Researcher: How does a nanobody grip a site where exposed strand backbone, hydrophobic side chains and charges of both signs lie close together? The target is a DUF2188 domain-containing protein from Actinomycetes, possibly just one domain of it.

Target sequence: MPNNNRRDVSPNSGNGWKVTKPGASKPTATSRTQSGAEKIAKKQTSDAGGGQVYIHNPKGVIRDADTVKPGNESPRKDTKPRSTDEP

Starting nanobody: QVKLEESGGGLVQAGRSLRLSCAASEHLSSMLLLGWFRQAPGKERESVAVIDGELSTPSYADSVKGRFTISRDNAKKTLYLQMNSLKPEDTAVYYCAAHTRYQKTGFSWGQGTQVTVSS

A model of the two together, with the target as the first chain:
Amino acid sequence: MPNNNRRDVSPNSGNGWKVTKPGASKPTATSRTQSGAEKIAKKQTSDAGGGQVYIHNPKGVIRDADTVKPGNESPRKDTKPRSTDEP
Amino acid sequence: QVKLEESGGGLVQAGRSLRLSCAASEHLSSMLLLGWFRQAPGKERESVAVIDGELSTPSYADSVKGRFTISRDNAKKTLYLQMNSLKPEDTAVYYCAAHTRYQKTGFSWGQGTQVTVSS
Repeated sequence: MPNNNRRDVSPNSGNGWKVTKPGASKPTATSRTQSGAEKIAKKQTSDAGGGQVYIHNPKGVIRDADTVKPGNESPRKDTKPRSTDEP
Repeated sequence: QVKLEESGGGLVQAGRSLRLSCAASEHLSSMLLLGWFRQAPGKERESVAVIDGELSTPSYADSVKGRFTISRDNAKKTLYLQMNSLKPEDTAVYYCAAHTRYQKTGFSWGQGTQVTVSS
């Protein structure tokens, strides 16, 4: 079964960047910037129990990866992309 | 920590082929991502071909599609990059890369193998 905790950050078809789960056609979030989408993806993955965030280049090939700890992870504040109000 | 060792690089004439190999210290099935990256002098390292361990379809940079093929031999713990129809623009240091679940960020990298394509 696919890992429900994983999120992929990739270019959106129109403009900007999207966060997706493996196998899903509909994004769980979007952002105008890659760094914004990364922050959202890390938060979603952390909240889901930890897992992987894979970052794709503009052509869709994975270029970087992060392992994200479960939801109580950061000693720095949770000053997070959840303020983006994305789905 | 997984150890990766590349081989098969060298000097080759444009239009010819090379196969790169990457020996891993662990079974390839334990790795979440496996891939080849390259870095030409003065340029940033770029992804060339990546296999997602959960998905079976490899992804390729547009510049190498149709010419390069990534593959693996689980019994030999070896990842391959078959490079056909080489061009001078393919000249770079090629790195094998793996991401495992116990890494916090990024990839484990091999030391690289030089590929030089002469015109």

Modeller: The structures are computer-generated and the binding effects are predicted from them, so neither is measured. Numbering is sequential along each chain, with no antibody scheme, and residues belong to the binder unless I call them the target's.

At the start, CDR3 pairs its backbone with target A65 and T67. CDR1 leucines rest on target Q52, Y54 and I62, while D52 and E54 in CDR2 form salt bridges with target R6. Each mutant is compared with the parent, the best design so far, and replaces it only if predicted to be better.

Researcher: Does L32V+S59T make this binder stickier to the target?

Modeller: No, it is predicted to be less sticky. In the parent, L32 in CDR1 lies against target Q52, and S59 in CDR2 against target V61. Both replacements branch close to the backbone and may fit awkwardly, but the mutant has no reliable pose to confirm that.

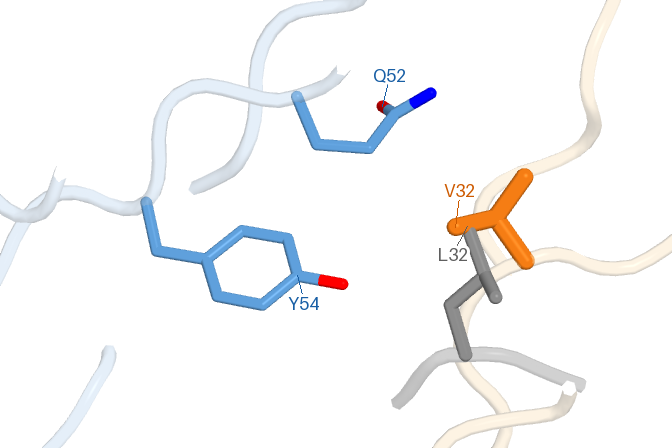
L32V beside target Q52 and Y54, with the old side chain gray, the new one orange and target residues blue. Only one of the repeated predictions is pictured each time, with dashes for its possible hydrogen bonds; the text goes by what most predictions agree on, which may be fewer bonds.

Researcher: Does L32G+L33F bind more tightly than the parent?

Modeller: No, predicted binding is weaker. Glycine removes the side chain that meets target Q52, while phenylalanine puts a rigid ring where L33 nestles against target Y54 and I62. Lost packing or crowding could be responsible, though the mutant's placement is uncertain.

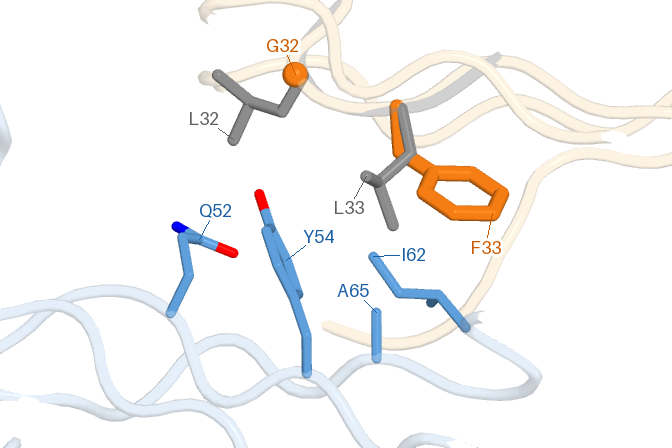
L32G+L33F laid onto the parent's pose, with target Q52, Y54, I62 and A65.

Researcher: Would you expect R101T+G106L to loosen the binder's hold?

Modeller: Yes, the modelled hold loosens. In CDR3, R101 only grazes target Q52 and T67, whereas G106 shares a backbone hydrogen bond with target A65. The new contacts are unresolved, but a leucine may be hard to accommodate where two backbones approach so closely.

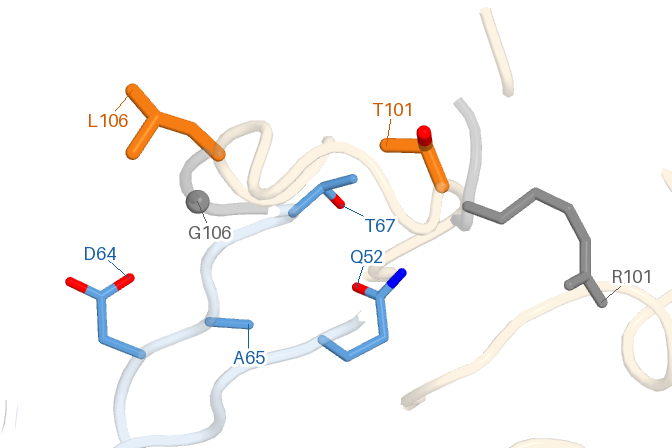
R101T+G106L overlaid on the parent's pose, near target Q52, D64, A65 and T67.

Researcher: How does D52S+E54A fare against the parent?

Modeller: It is predicted to fare worse. Both carboxylates that pair with target R6 are gone, and neither serine nor alanine can balance an arginine's positive charge. That is a plausible cause, although no dependable pose emerges and the two losses cannot be weighed separately.

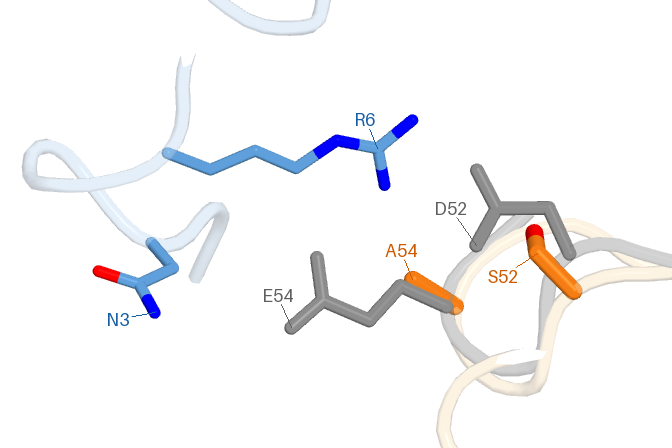
D52S+E54A laid onto the parent's pose, with target N3 and R6.

Researcher: Is L32I+S59D a gain or a loss for binding?

Modeller: Seemingly a loss, by prediction. Isoleucine reshapes the side chain touching target Q52, and aspartate brings a charge to the position facing target V61. A carboxylate gives up water reluctantly beside a nonpolar group, which may matter here, but the mutant cannot be placed with confidence.

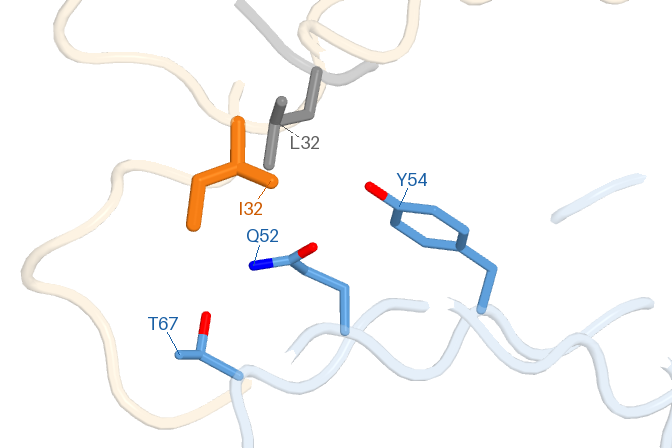
L32I with target Q52, Y54 and T67.

Researcher: Does K104P+G106A make the binder stickier?

Modeller: No, it is computed to be less sticky. K104 and G106 pair backbone to backbone with target T67 and A65, respectively. Proline removes a positive charge near target K69, but also lacks an amide hydrogen and restricts the backbone. With no trustworthy pose, I can only infer that strand pairing suffers.

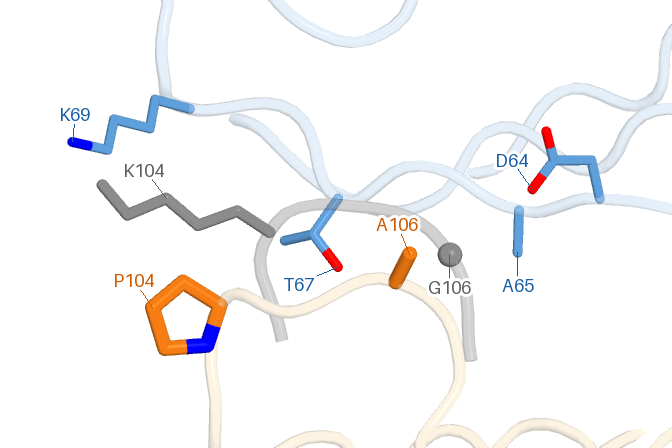
K104P+G106A overlaid on the parent's pose, with target D64, A65, T67 and K69.

Researcher: Does D52G+F107G bind more tightly than the parent?

Modeller: No, binding is expected to be weaker. The substitutions delete a carboxylate that pairs with target R6 and the CDR3 ring that lies on target R63 and D64. Glycines may also make both loops floppier, though how this mutant sits is unclear.

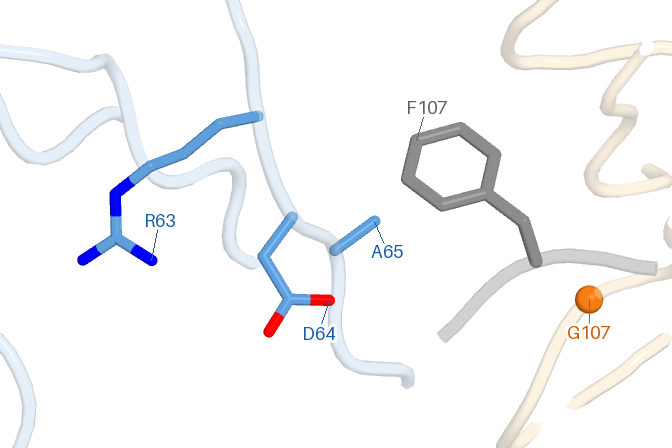
F107G laid onto the parent's pose, beside target R63, D64 and A65.

Researcher: Would you expect S59M+Q103L to loosen the hold?

Modeller: No, the predicted hold tightens greatly, and this mutant becomes the parent. Where S59 meets only target V61, M59 reaches both V61 and I62 of the target, although V50 loses its contact with target V61. In CDR3, L103 keeps the backbone hydrogen bond that Q103 makes to target T67. A long, flexible, nonpolar side chain plausibly covers the hydrophobic patch better, but the substitutions arrive together, so neither can take sole credit.

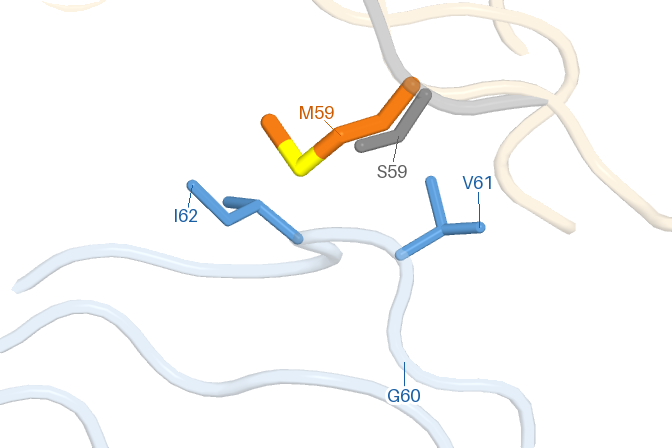
S59M with target G60, V61 and I62.

Researcher: How does H99K+R101P fare against this new parent?

Modeller: It fares far worse in the prediction. The parent's H99, in CDR3, hydrogen-bonds to target Q52 and rests on target A65, while R101 skims the surface. Lysine may be a poor substitute for the compact ring, or proline may distort the loop. There is no convincing pose to tell these apart.

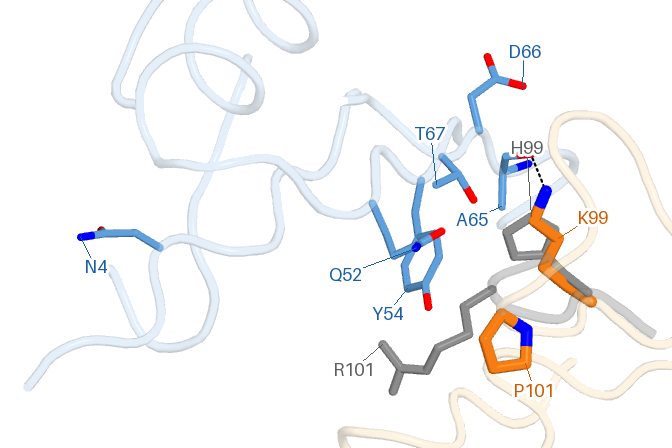
H99K+R101P with target Q52, Y54, A65, D66 and T67.

Researcher: Is H99K+K104P a gain or a loss?

Modeller: Seemingly a large loss in predicted binding. K99 trades the bond to target Q52 for salt bridges with target D64 and D66 and a hydrogen bond to the backbone of target A65. L32 also gains contacts with target Y54 and A65. However, positions 103 and 104 both lose their backbone bonds to target T67, L33 leaves target Y54, and framework F37 leaves target R63. The new charge pairs apparently cannot repay the lost pairing and packing.

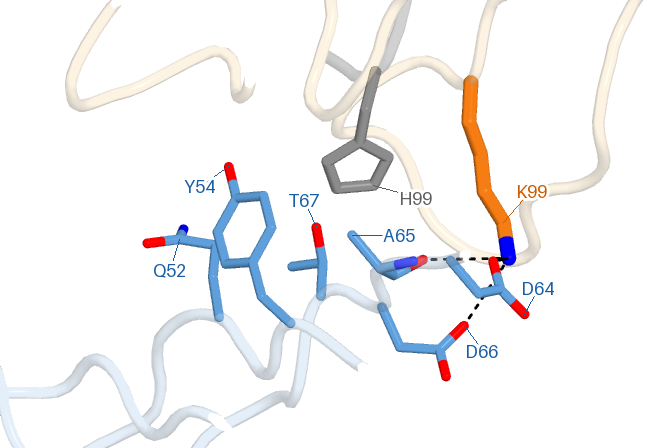
H99K among target Q52, Y54, D64, A65, D66 and T67.

Researcher: Does T100S+K104P make the binder stickier?

Modeller: No, it is predicted to be far less sticky. Position 100 only brushes target T67 with either side chain, while position 104 goes from a backbone bond with that residue to a glancing touch. T105 loses its bond to target D66, and F107 its contact with target R63. H99 now rests on target Q52 and hydrogen-bonds to target Y54 instead. Proline disrupting the pairing would fit every K104P mutant so far, though none isolates it.

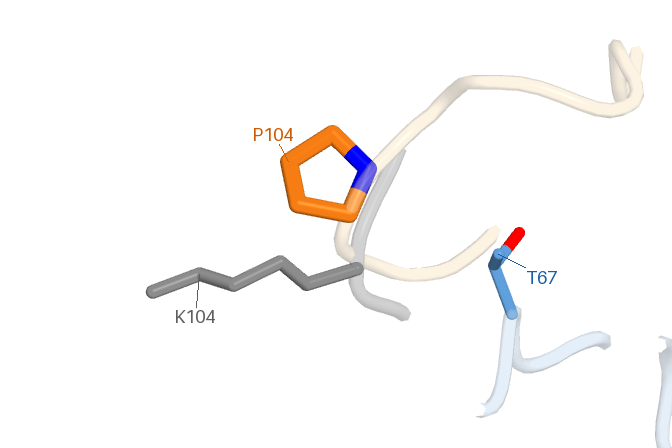
K104P beside target T67.

Researcher: Does H99K+T105K bind more tightly than the parent?

Modeller: No, modelled binding is weaker. K99 again bridges to target D64 and D66, but K105 makes no lasting contact, whereas T105 hydrogen-bonds to target D66. The binder shifts: L32 gains target Y54 and A65, while L33, F37 and L103 lose target Y54, R63 and T67, respectively. The same rearrangement appears with H99K+K104P, suggesting that K99 reaches the acids at the expense of other contacts.

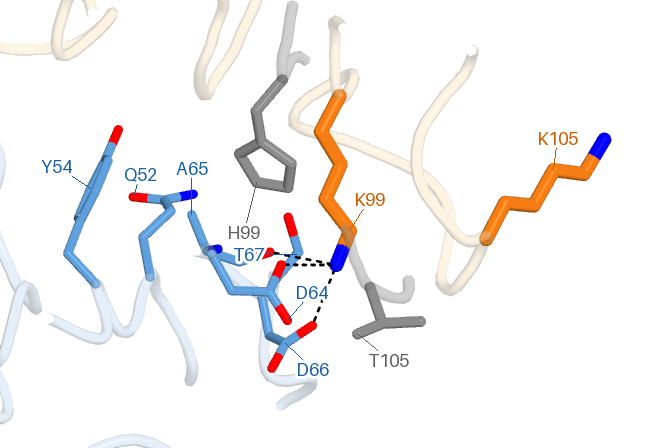
H99K+T105K with target Q52, D64, A65, D66 and T67.

Researcher: Would you expect L33M+F107S to loosen the hold?

Modeller: Yes, it is predicted to loosen greatly. L33 sits against target Y54 and I62, and F107 against target R63 and D64. Methionine stays nonpolar but changes shape, and serine is probably too small to replace the ring's broad surface. The mutant's own contacts remain uncertain.

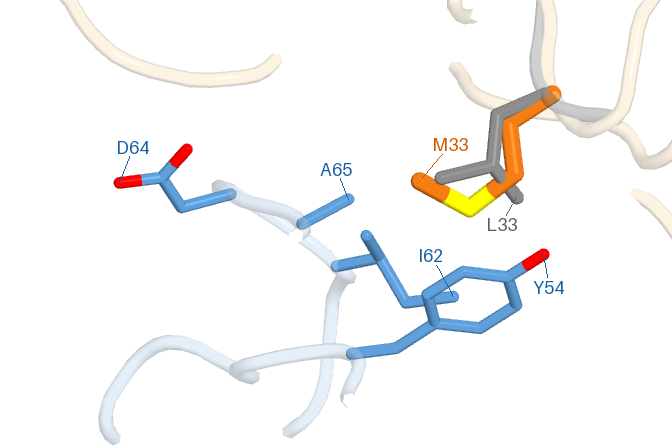
L33M laid onto the parent's pose, with target Y54, I62, D64 and A65.

Researcher: How does H99I+T105H fare against the parent?

Modeller: It is computed to fare far worse. Isoleucine's side chain cannot make H99's hydrogen bond to target Q52, and histidine may be too bulky to reproduce T105's bond to target D66. This is inferred from the parent, since the mutant has no reliable placement.

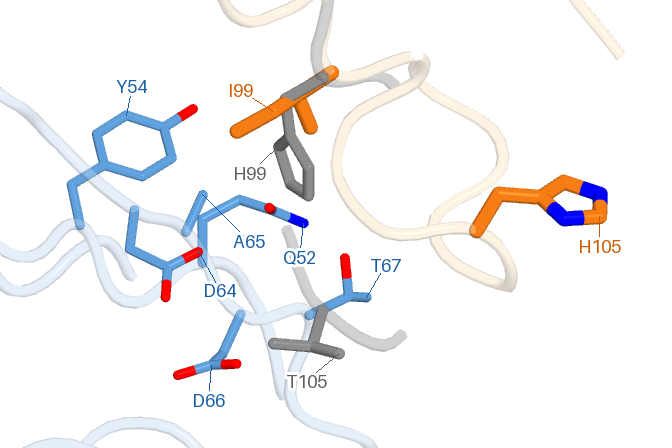
H99I+T105H overlaid on the parent's pose, near target Q52, A65, D66 and T67.

Researcher: Is L33S+G106K a gain or a loss?

Modeller: By prediction, a large loss. Serine removes most of the nonpolar surface facing target Y54 and I62, and lysine adds a long side chain where G106 pairs with target A65. No pose is dependable, but the result fits a need for glycine at 106, bearing in mind that this position never changes alone.

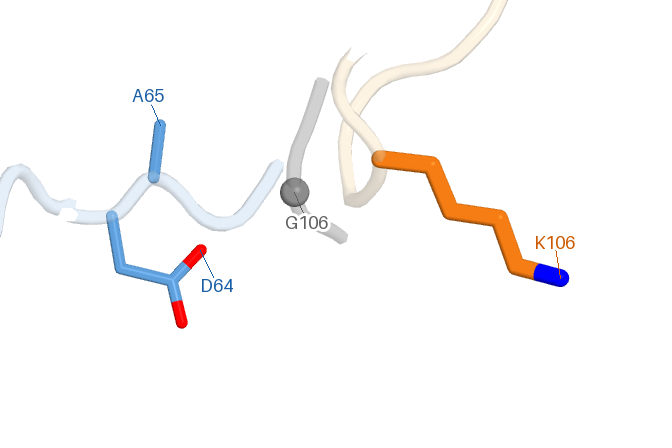
G106K laid onto the parent's pose, beside target D64 and A65.

Researcher: Does M31F+P58T make the binder stickier?

Modeller: Yes, it is predicted to be stickier, and both substitutions join S59M+Q103L in the parent. Neither position 31 in CDR1 nor position 58 in CDR2 touches the target consistently, before or after. Elsewhere, binder E54 gains a hydrogen bond to target Y54. The loops may settle differently, but direct contacts at the substituted positions do not explain the gain.

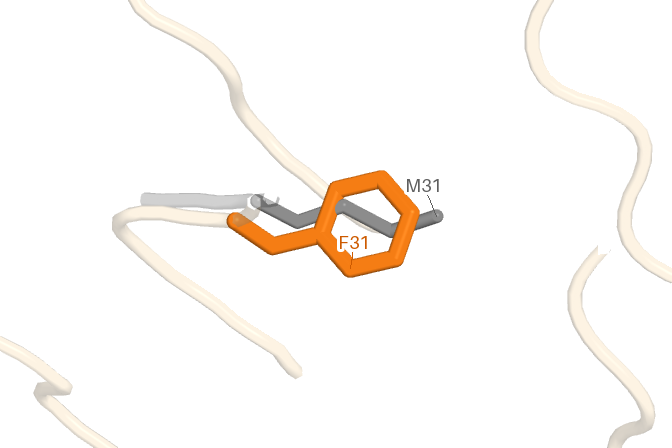
M31F, with no target residue close enough to be drawn.

Researcher: Does E54D+R101H bind more tightly than this parent?

Modeller: No, predicted binding is far weaker. E54 engages both R6 and Y54 of the target, whereas R101 has only fleeting contact with target Q52 and T67. Aspartate keeps the charge but is one carbon shorter, so reach may matter. Without a credible pose, an effect of H101 remains possible too.

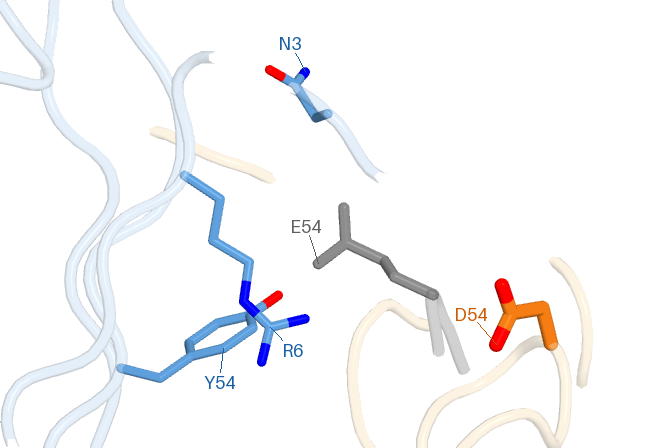
E54D overlaid on the parent's pose, with target N3, R6 and Y54.

Researcher: Would you expect D52N+L103W to loosen the hold?

Modeller: Yes, the computed hold loosens sharply. Asparagine has about the size of D52 but lacks the charge for its salt bridge with target R6. Tryptophan adds bulk where L103 makes a backbone hydrogen bond to target T67. Either could hurt, and the new geometry is unresolved.

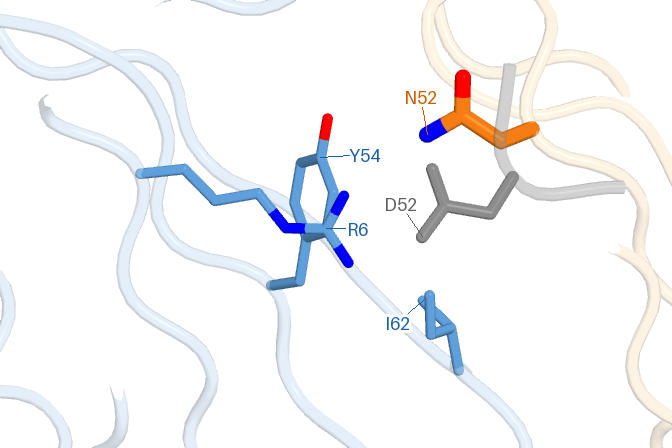
D52N with target R6, Y54 and I62.

Researcher: How does L33I+F107H fare against the parent?

Modeller: It is predicted to fare far worse. I33 keeps leucine's contacts with target Y54 and I62, but H107 gives up the packing on target R63 and D64 and merely grazes target I62, and the binder shifts. That points toward the smaller, more polar ring as the problem, without clearing isoleucine.

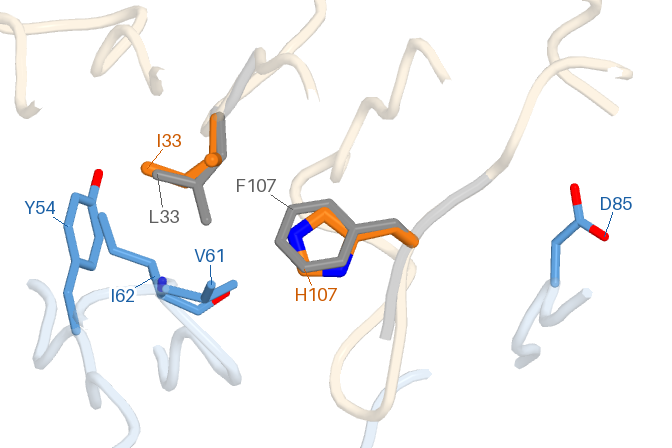
L33I+F107H, with the parent laid onto the new pose, near target Y54, V61, I62 and D85.

Researcher: Which design comes out best overall?

Modeller: The one carrying M31F+P58T+S59M+Q103L. It is predicted to bind far better than the starting nanobody, with moderate confidence in its modelled interface.

Final sequence: QVKLEESGGGLVQAGRSLRLSCAASEHLSSFLLLGWFRQAPGKERESVAVIDGELSTTMYADSVKGRFTISRDNAKKTLYLQMNSLKPEDTAVYYCAAHTRYLKTGFSWGQGTQVTVSS

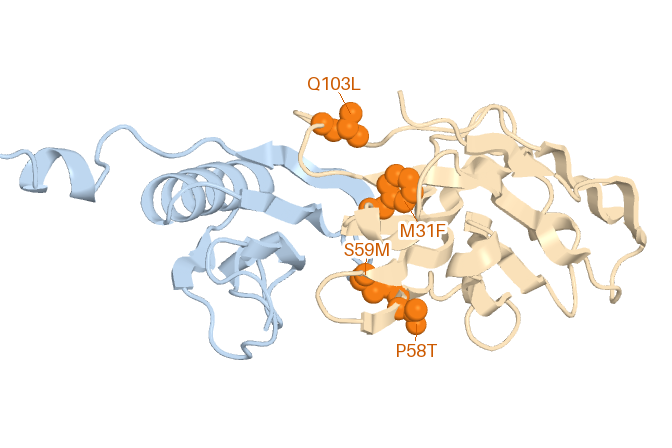
The whole final complex, with the target pale blue, the binder pale orange and the side chains that differ from the start as orange spheres.

Researcher: What does this target want from a binder?

Modeller: The predictions favor a CDR3 whose backbone, from 103 to 106, hydrogen-bonds along target A65 to T67, with glycine at 106. Around that pairing, they favor compact hydrogen-bonding side chains, H99 for target Q52 and T105 for target D66, and a broad nonpolar ring at 107 against target R63 and D64, joined by F37 on target R63.

They also favor nonpolar cover from the other loops: L32 on target Q52, L33 on target Y54 and I62, L55 on target P2 and P22, and methionine at 59 across target V61 and I62. Target R6 is best met by two acids, D52 and the longer E54, which also reaches target Y54.

They disfavor proline at 104, added bulk at 106, a small or polar residue at 107, neutralizing or shortening the CDR2 acids, and lysine at 99, even when it forms new salt bridges. Because every mutant carries two substitutions, each preference at a single position remains an inference.